Substitutions in an antibody Fv against a Solanaceae phytocyanin domain

The starting design is an antibody Fv, with a heavy chain (HC) and a light chain (LC), modelled against a phytocyanin domain-containing protein from Solanaceae.

Target sequence: MAGCATNLMYLFLILGLAAPTLATEYMVGGSVGWSLDANLQLWLNGKTFKVGDVLVFNYDPKLCNLVQVDITGYSTCLPTNILYIDDSGKTTITLSKAGVFYYISSLSNTCLDGLKITITVL

Starting design: VH: EVQLVQSGAEVKKPGASVKVSCKASGYTFTKYAMHWVRQAPGQGLEWIGYIVLKLDYRTYRRKFQGRVTMTADTSTSTVYMELSSLRSEDTAVYYCARRSSPKRLTSPFSYWGQGTLVTVSS VL: DVQVTQSPSSLSASVGDRVTITCRSSQSLEFSAGKDALSWYLHKPGKAPQLLIYEASNRASGVPDRFSGSGSGTDFTLTISSLQPEDFATYYCQQGQITPYTFGQGTKVEIK

In silico complex, binder last:
Amino acid sequence: MAGCATNLMYLFLILGLAAPTLATEYMVGGSVGWSLDANLQLWLNGKTFKVGDVLVFNYDPKLCNLVQVDITGYSTCLPTNILYIDDSGKTTITLSKAGVFYYISSLSNTCLDGLKITITVL
Amino acid sequence: EVQLVQSGAEVKKPGASVKVSCKASGYTFTKYAMHWVRQAPGQGLEWIGYIVLKLDYRTYRRKFQGRVTMTADTSTSTVYMELSSLRSEDTAVYYCARRSSPKRLTSPFSYWGQGTLVTVSS
Amino acid sequence: DVQVTQSPSSLSASVGDRVTITCRSSQSLEFSAGKDALSWYLHKPGKAPQLLIYEASNRASGVPDRFSGSGSGTDFTLTISSLQPEDFATYYCQQGQITPYTFGQGTKVEIK
Repeated sequence: MAGCATNLMYLFLILGLAAPTLATEYMVGGSVGWSLDANLQLWLNGKTFKVGDVLVFNYDPKLCNLVQVDITGYSTCLPTNILYIDDSGKTTITLSKAGVFYYISSLSNTCLDGLKITITVL
Repeated sequence: EVQLVQSGAEVKKPGASVKVSCKASGYTFTKYAMHWVRQAPGQGLEWIGYIVLKLDYRTYRRKFQGRVTMTADTSTSTVYMELSSLRSEDTAVYYCARRSSPKRLTSPFSYWGQGTLVTVSS
Repeated sequence: DVQVTQSPSSLSASVGDRVTITCRSSQSLEFSAGKDALSWYLHKPGKAPQLLIYEASNRASGVPDRFSGSGSGTDFTLTISSLQPEDFATYYCQQGQITPYTFGQGTKVEIK
């Protein structure tokens, strides 16, 4: 017995409708958030970021912040070229360009202790 | 109304130090970085460095490393730039400048102090 | 370091003339799709620099519409469509993408 799902596919193609491009909103670090307690490398596994996607950083602003840096600032944790900075406790970043982007927490020793992330956008 | 008001002109001898002040008003002082830019006679504009007040963090152009110090006094909403070991080529008008955005540090310099002439002569 | 180079270094023009100044960056200034960290400033002796154009093409508040900016990536242009007596000054482009932030060498516009 043929299901309705087959006819739905033909209807979509007959009408010439393009599939909608969906932007994805990511909670960086999942339910743990932007924190030294997060396993950020595990969180990154299996994710593909594209232009239009949104990153949400949730954190305690007394413990960390969100700073966008270049590769030198990322590797050294010395943010000599700050592109964006927020200490509000919730930072929303729209990925508006393909490329490689670097984010750290510059508060105390948090960056040196591992609170940093590299985001590759296709 | 955002205003940046600088200290008056200074005449110094080679080897001395100068401390230029920049008093800010009309905005939340601690939310914005403060930059310093100079212009020597017959020369173009030259960026010196900045202080990020949120982080109490400073970045200086390499040629000024070791001779420049930027500080802030939040109780008076004033940023200072001290330049030591003065040379005749440090004769210039020195400007403080603030970017248009408190978060995106690639934003333009929308507000400038009136300038402070520092003359270094024997 | 990112170098920004202006051309010409000086020019003489009459009131009403169309003036074009170019700025070339040693690397792309695009920080977001369609947005470049390139600004233009006007500077007169004894005055603070004045922002004219930001993000390559956006006029700052209060800037007359005779000033326009164009370009992207590494090549940028400031145009004054009809030069006025108050427009004689030195004009600077400035990259704001990466430290050290750098200004062009300046273009001095002199009224004939």

Numbering runs sequentially along each chain and follows no antibody scheme. All structures and binding effects here are computed estimates that only experiments could confirm.

The Fv sits mainly along target residues P79 to D87, where a loop leads into a short strand. In CDR-H3, HC K103 and L105 form backbone hydrogen bonds with that strand, at target I85 and L83 respectively. In CDR-H2, HC K54 pairs with target D87, HC L55 rests on target I85, and HC Y50, Y57 and T59 meet the loop. LC I98 and T99 contact target N81, while LC E30, S32 and A33 reach a second patch at target S96 and K97. Each mutant is compared with the working design, the best one so far, which at first is this starting design.

HC K103L, in CDR-H3, comes out far behind in the prediction. Besides its backbone bond, the lysine lies against target Y84 and D86 and forms a salt bridge with D86. Leucine keeps a hydrocarbon surface but is shorter, branched and uncharged. The mutant cannot be placed reliably on the target, so the lost charge pair is a plausible cause that the structure cannot confirm. The lysine stays.

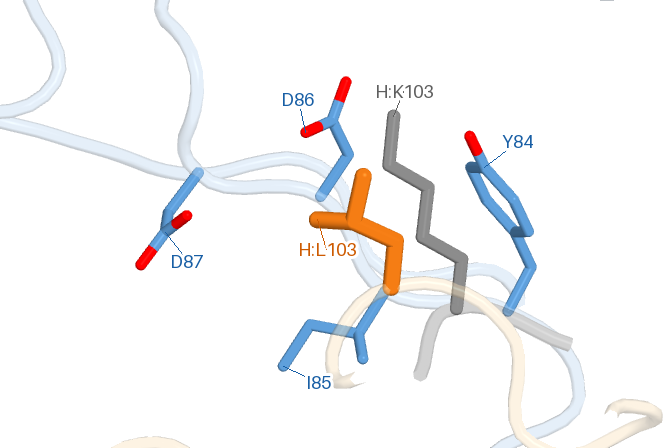
HC K103L beside target Y84, I85, D86 and D87, with the old side chain in gray, the new one in orange and target residues in blue. Only one of the repeated predictions is pictured each time, with dashes for its possible hydrogen bonds; the text goes by what most predictions agree on, which may be fewer bonds.

HC L105R, in the same loop, is expected to hurt badly. The leucine sits against target I82 while its backbone bonds to target L83. With arginine, no dependable binding arrangement emerges. A long, charged side chain probably suits this nonpolar spot poorly, and the working design is unchanged.

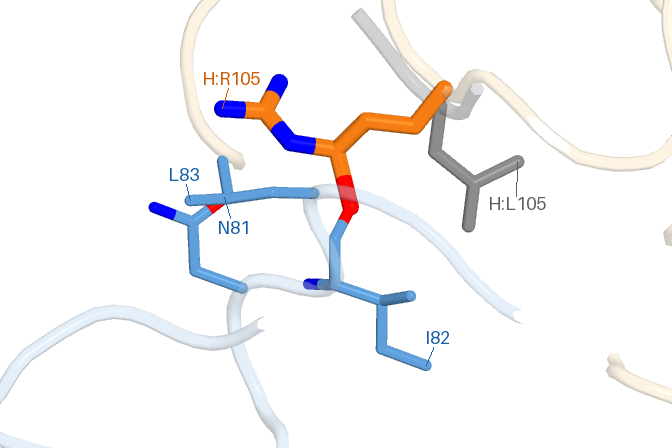
HC L105R with target N81, I82 and L83.

With HC L55D, in CDR-H2, the design falls far behind in the prediction. Leucine makes a hydrophobic contact with target I85, whereas the aspartate mutant has no trustworthy placement. Holding a carboxylate against an isoleucine would strip it of water without supplying a polar partner, which may account for the loss. Leucine is retained.

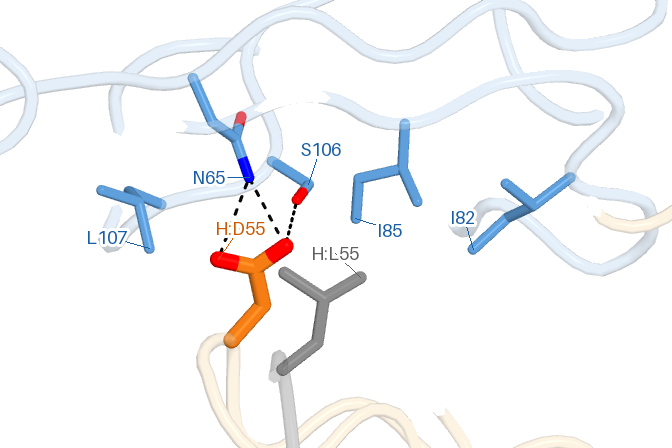
HC L55D among target N65, I82, I85, S106 and L107.

LC E30L, in CDR-L1, is expected to hurt. The glutamate lies against target K97 and hydrogen-bonds to it through its own backbone. An acid beside a lysine is generally favorable, and leucine gives up that attraction, but the modelled complex is too uncertain to show what actually changes. The substitution is set aside.

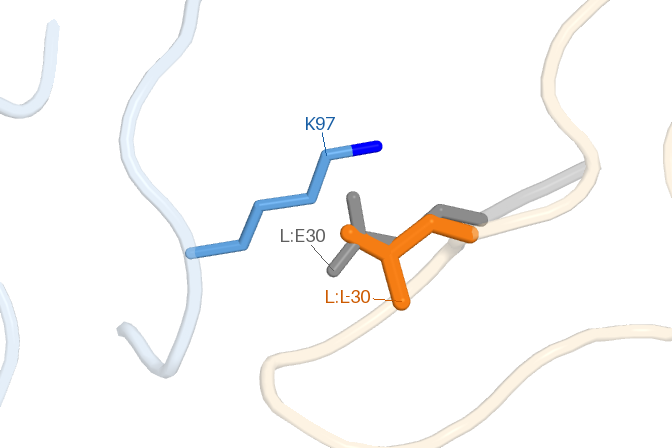
LC E30L next to target K97.

HC K54R, in CDR-H2, comes out ahead in the prediction. The lysine leans on target D87 and forms a salt bridge with it. Arginine preserves the bridge and now rests against target I85. Its longer reach and flat guanidinium group may let it serve the acid and the neighboring hydrophobic residue together. This mutant becomes the working design.

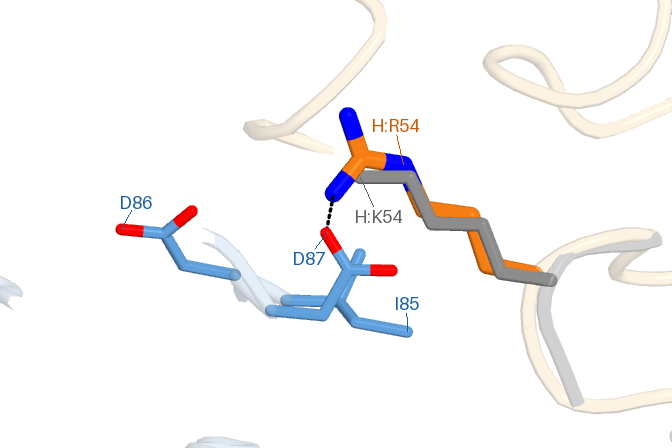
HC K54R with target I85, D86 and D87.

On that background, HC K103T comes out behind in the prediction. Threonine keeps the backbone bond to target I85 and touches target Y84, I85 and D86, but it cannot form the salt bridge with D86. HC R54 gains a hydrogen bond to the target I85 backbone and packing against target D87, without making up the difference. Both uncharged replacements at HC 103 lose ground, which suggests that the charge matters. The working design keeps lysine.

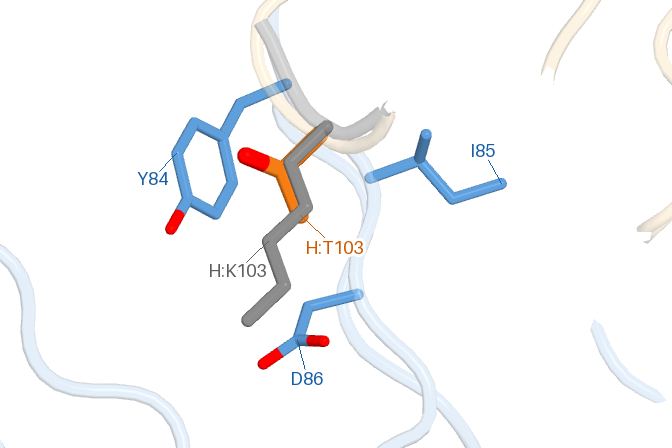
HC K103T alongside target Y84, I85 and D86.

LC S32A, in CDR-L1, is expected to make little difference. The serine hydrogen-bonds to target S96, while alanine, lacking the hydroxyl, only grazes target S96 and K97. That bond appears to be worth little, perhaps because water can satisfy the same groups. The substitution is not carried forward.

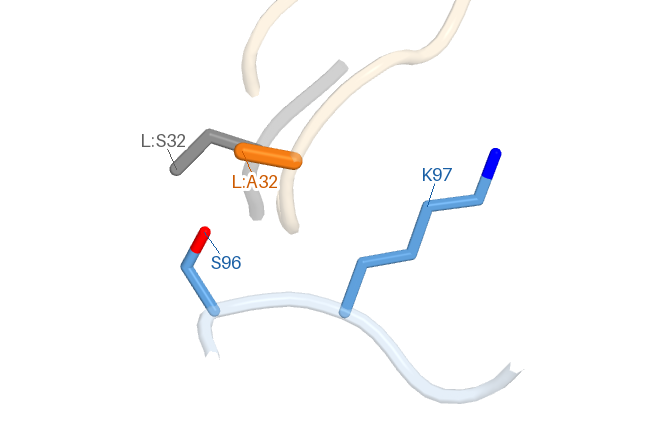
LC S32A near target S96 and K97.

The prediction puts HC L105N behind the working design. Asparagine still touches target I82 and also contacts target L83, but the backbone hydrogen bond to L83 is gone, and HC K103 no longer packs against target D86. Asparagine is close to leucine in size, so its polarity may be what unsettles CDR-H3 on the strand. Leucine remains.

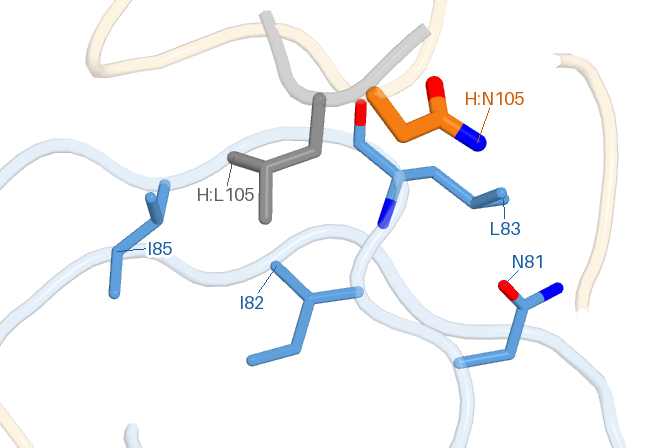
HC L105N with target N81, I82, L83 and I85.

HC L105V is expected to hurt a great deal. No reliable complex is obtained, leaving the fate of the contacts with target I82 and L83 unknown. Valine is nonpolar, so hydrophobicity alone seems insufficient here. It is shorter than leucine and branches nearer the backbone. Taken with arginine and asparagine, it suggests a need for both the shape and the chemistry of leucine, which is kept.

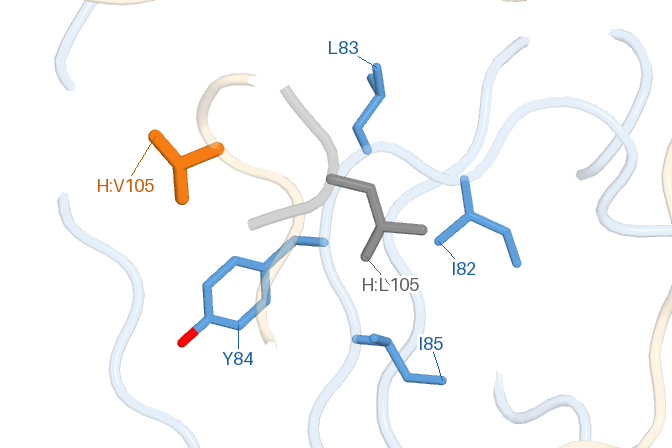
HC L105V laid onto the earlier design's pose, with target I82, L83, Y84 and I85.

HC L55T lands far behind in the prediction. In place of the leucine that covers target I85, it offers a shorter side chain bearing a hydroxyl, and its position on the target is unresolved. As with aspartate, the likely problem is too little nonpolar bulk. It is not adopted.

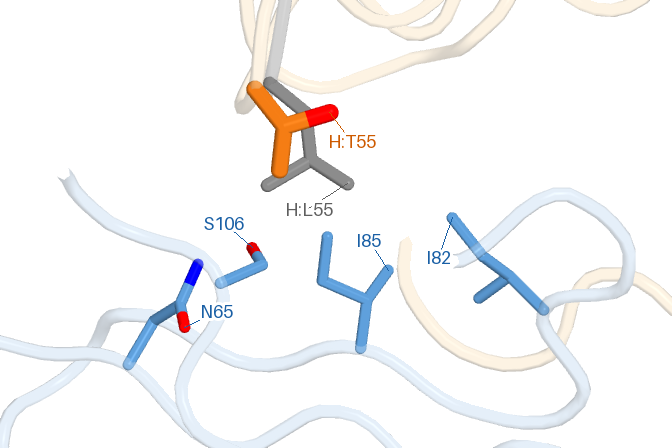
HC L55T among target N65, I82, I85 and S106.

HC L55M comes out about level with the working design. Methionine keeps the contact with target I85 and extends to target I82 and S106. A flexible hydrophobic side chain can apparently stand in for leucine, although touching more residues brings no predicted gain in binding. Leucine stays in place.

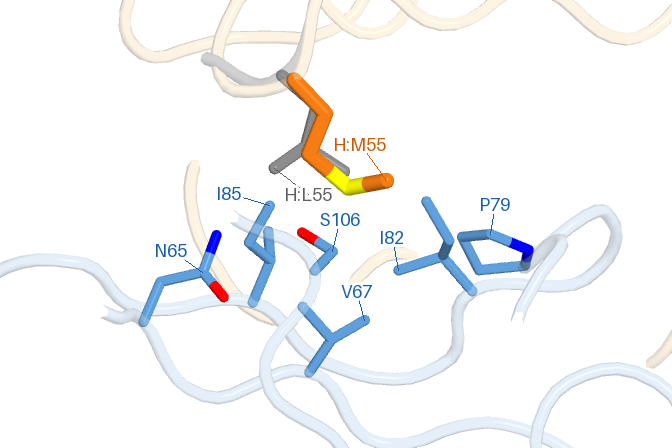
HC L55M with target N65, V67, P79, I82, I85 and S106.

LC S32E is expected to help. The serine's hydrogen bond to target S96 disappears, as does the backbone bond between LC A33 and target S96, and the glutamate only brushes target S96 and K97. These contacts do not explain the gain. A longer-range attraction to target K97 is possible but speculative. The substitution joins HC K54R in the working design.

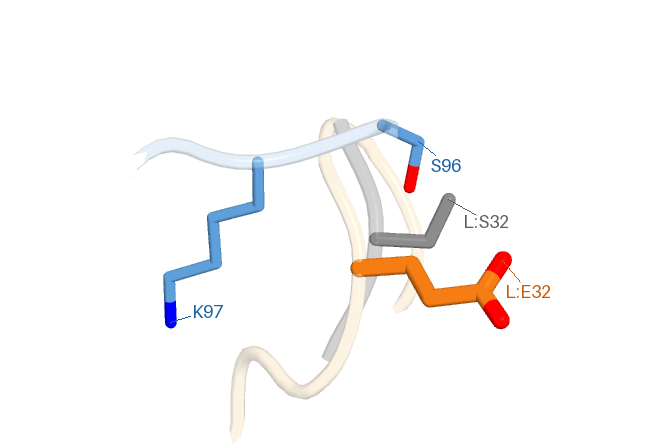
LC S32E beside target S96 and K97.

For LC I98V, in CDR-L3, the prediction is essentially unchanged. In the working design the isoleucine now makes only glancing contact with target N81, and the smaller valine settles against that residue. The methyl-sized difference between them seems to matter little, and isoleucine is retained.

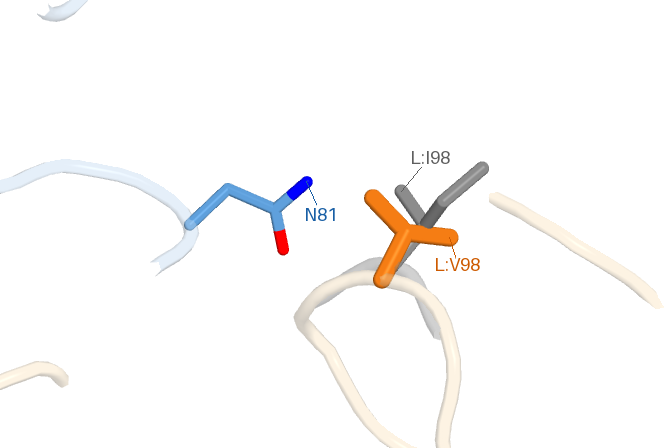
LC I98V next to target N81.

HC L55I is expected neither to help nor to hurt. Leucine at this stage touches target P79 and I85, and isoleucine keeps only I85. Nearby, HC Y57 gains contact with target T80, and HC T59 and LC T99 gain hydrogen bonds to the T80 backbone. These shifts may offset one another. Like methionine, isoleucine supplies hydrophobic bulk similar to that of leucine, but it is not carried forward.

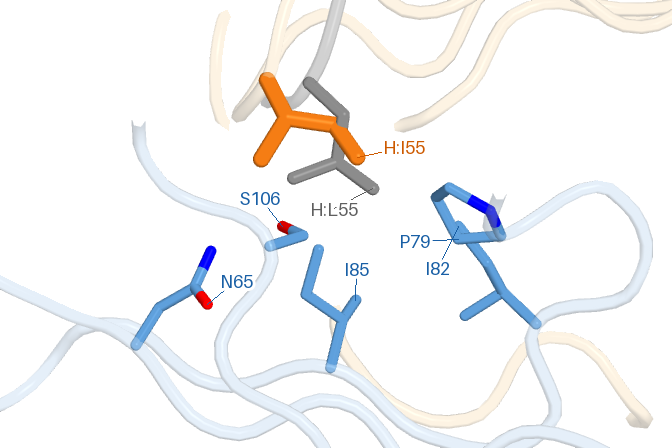
HC L55I among target N65, P79, I82, I85 and S106.

LC Q97Y, in CDR-L3, moves ahead in the prediction. The glutamine scarcely reaches target N81 and L83. Tyrosine lies against L83, and its backbone hydrogen-bonds to N81. Elsewhere, HC Y57 picks up target T80 and LC T99 bonds to the T80 backbone, while HC L55 loses target P79. The gain plausibly comes from an aromatic ring covering a hydrophobic side chain that glutamine left underused. The working design now carries HC K54R and LC S32E/Q97Y.

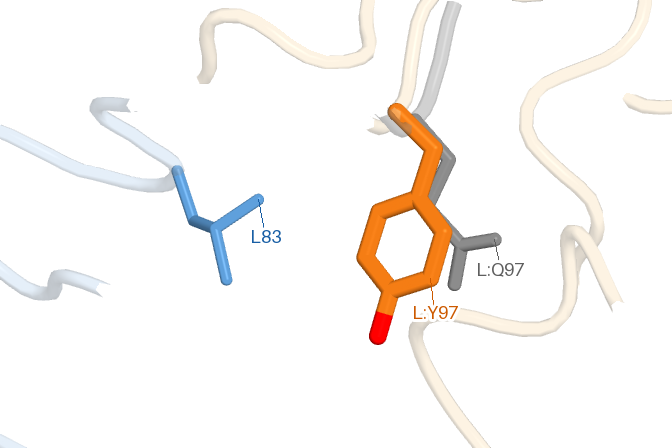
LC Q97Y with target L83.

LC E30L, made on this newer background, comes out about even. Here the glutamate has a salt bridge with target K97 as well as its packing and backbone hydrogen bond, and leucine keeps all but the bridge. HC L55 regains target P79, while HC Y57 and LC T99 lose their contacts with target T80. The same substitution is expected to hurt in the starting design, so its cost depends on context. The nearby LC E32 or better support elsewhere might cushion it, but no mutant separates these possibilities. Glutamate is kept.

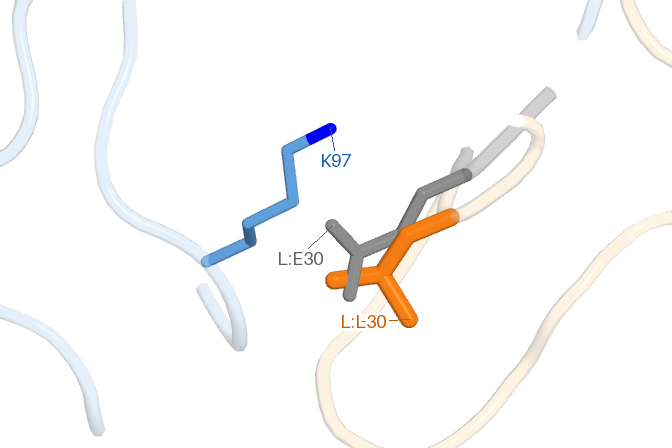
LC E30L alongside target K97.

LC E32S, a return to the starting residue, is expected to have no clear effect. Serine restores the hydrogen bond to target S96, where glutamate has only marginal contact. HC L55 shifts from target I85 to V67 and P79, HC L105 gains target I85, and the contacts of HC Y57 and LC T99 with target T80 drop out. The earlier advantage of glutamate is therefore not evident once LC Y97 is present, and the contacts offer no clear reason. The working design retains LC E32.

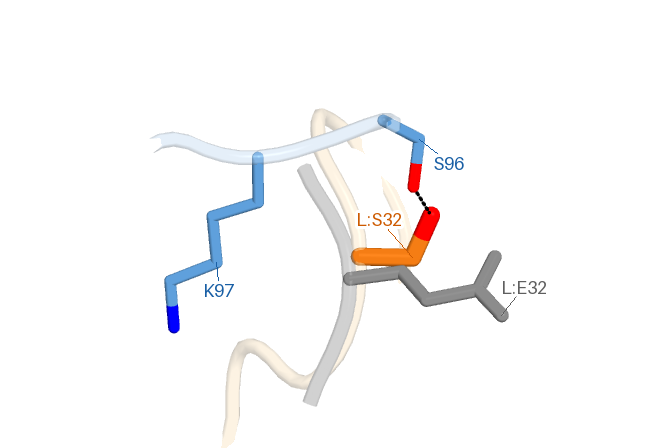
LC E32S near target S96 and K97.

The best design of the series combines HC K54R with LC S32E/Q97Y. It comes out far ahead of the starting design in the prediction, and its interface is modelled with confidence.

Final design: VH: EVQLVQSGAEVKKPGASVKVSCKASGYTFTKYAMHWVRQAPGQGLEWIGYIVLRLDYRTYRRKFQGRVTMTADTSTSTVYMELSSLRSEDTAVYYCARRSSPKRLTSPFSYWGQGTLVTVSS VL: DVQVTQSPSSLSASVGDRVTITCRSSQSLEFEAGKDALSWYLHKPGKAPQLLIYEASNRASGVPDRFSGSGSGTDFTLTISSLQPEDFATYYCQQGYITPYTFGQGTKVEIK

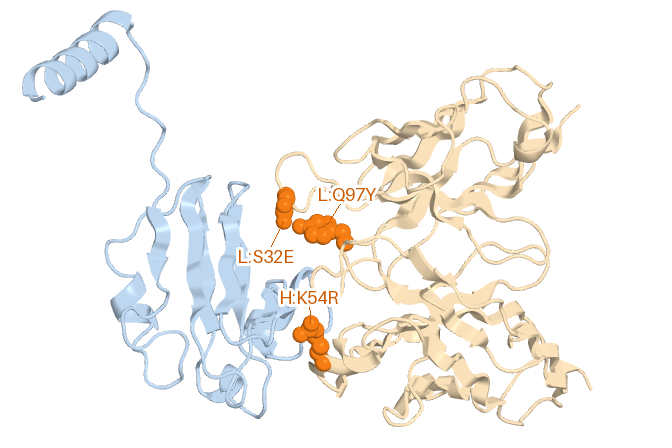
The whole final complex, with the target in pale blue, the binder in pale orange and the side chains of HC K54R and LC S32E/Q97Y as orange spheres.

Against this target, the predictions favor a binder that pairs its CDR-H3 backbone with the strand at target L83 and I85 and meets the two adjacent acids with positive charges. That means lysine at HC 103 for target D86, and arginine in preference to lysine at HC 54 for target D87. They also favor well-fitted nonpolar cover: leucine at HC 105 on target I82, a leucine, methionine or isoleucine at HC 55 on target I85, and tyrosine at LC 97 on target L83. HC Y57, HC T59 and LC T99 line the target loop from P79 to N81, though their side-chain preferences are untested.

The predictions are more permissive near target S96 and K97, where glutamates at LC 30 and 32 are each favored in one background and dispensable in another. LC 98 takes isoleucine or valine about equally. What they disfavor is an uncharged residue at HC 103, a short polar or acidic one at HC 55, and a charged, polar or shorter branched one at HC 105.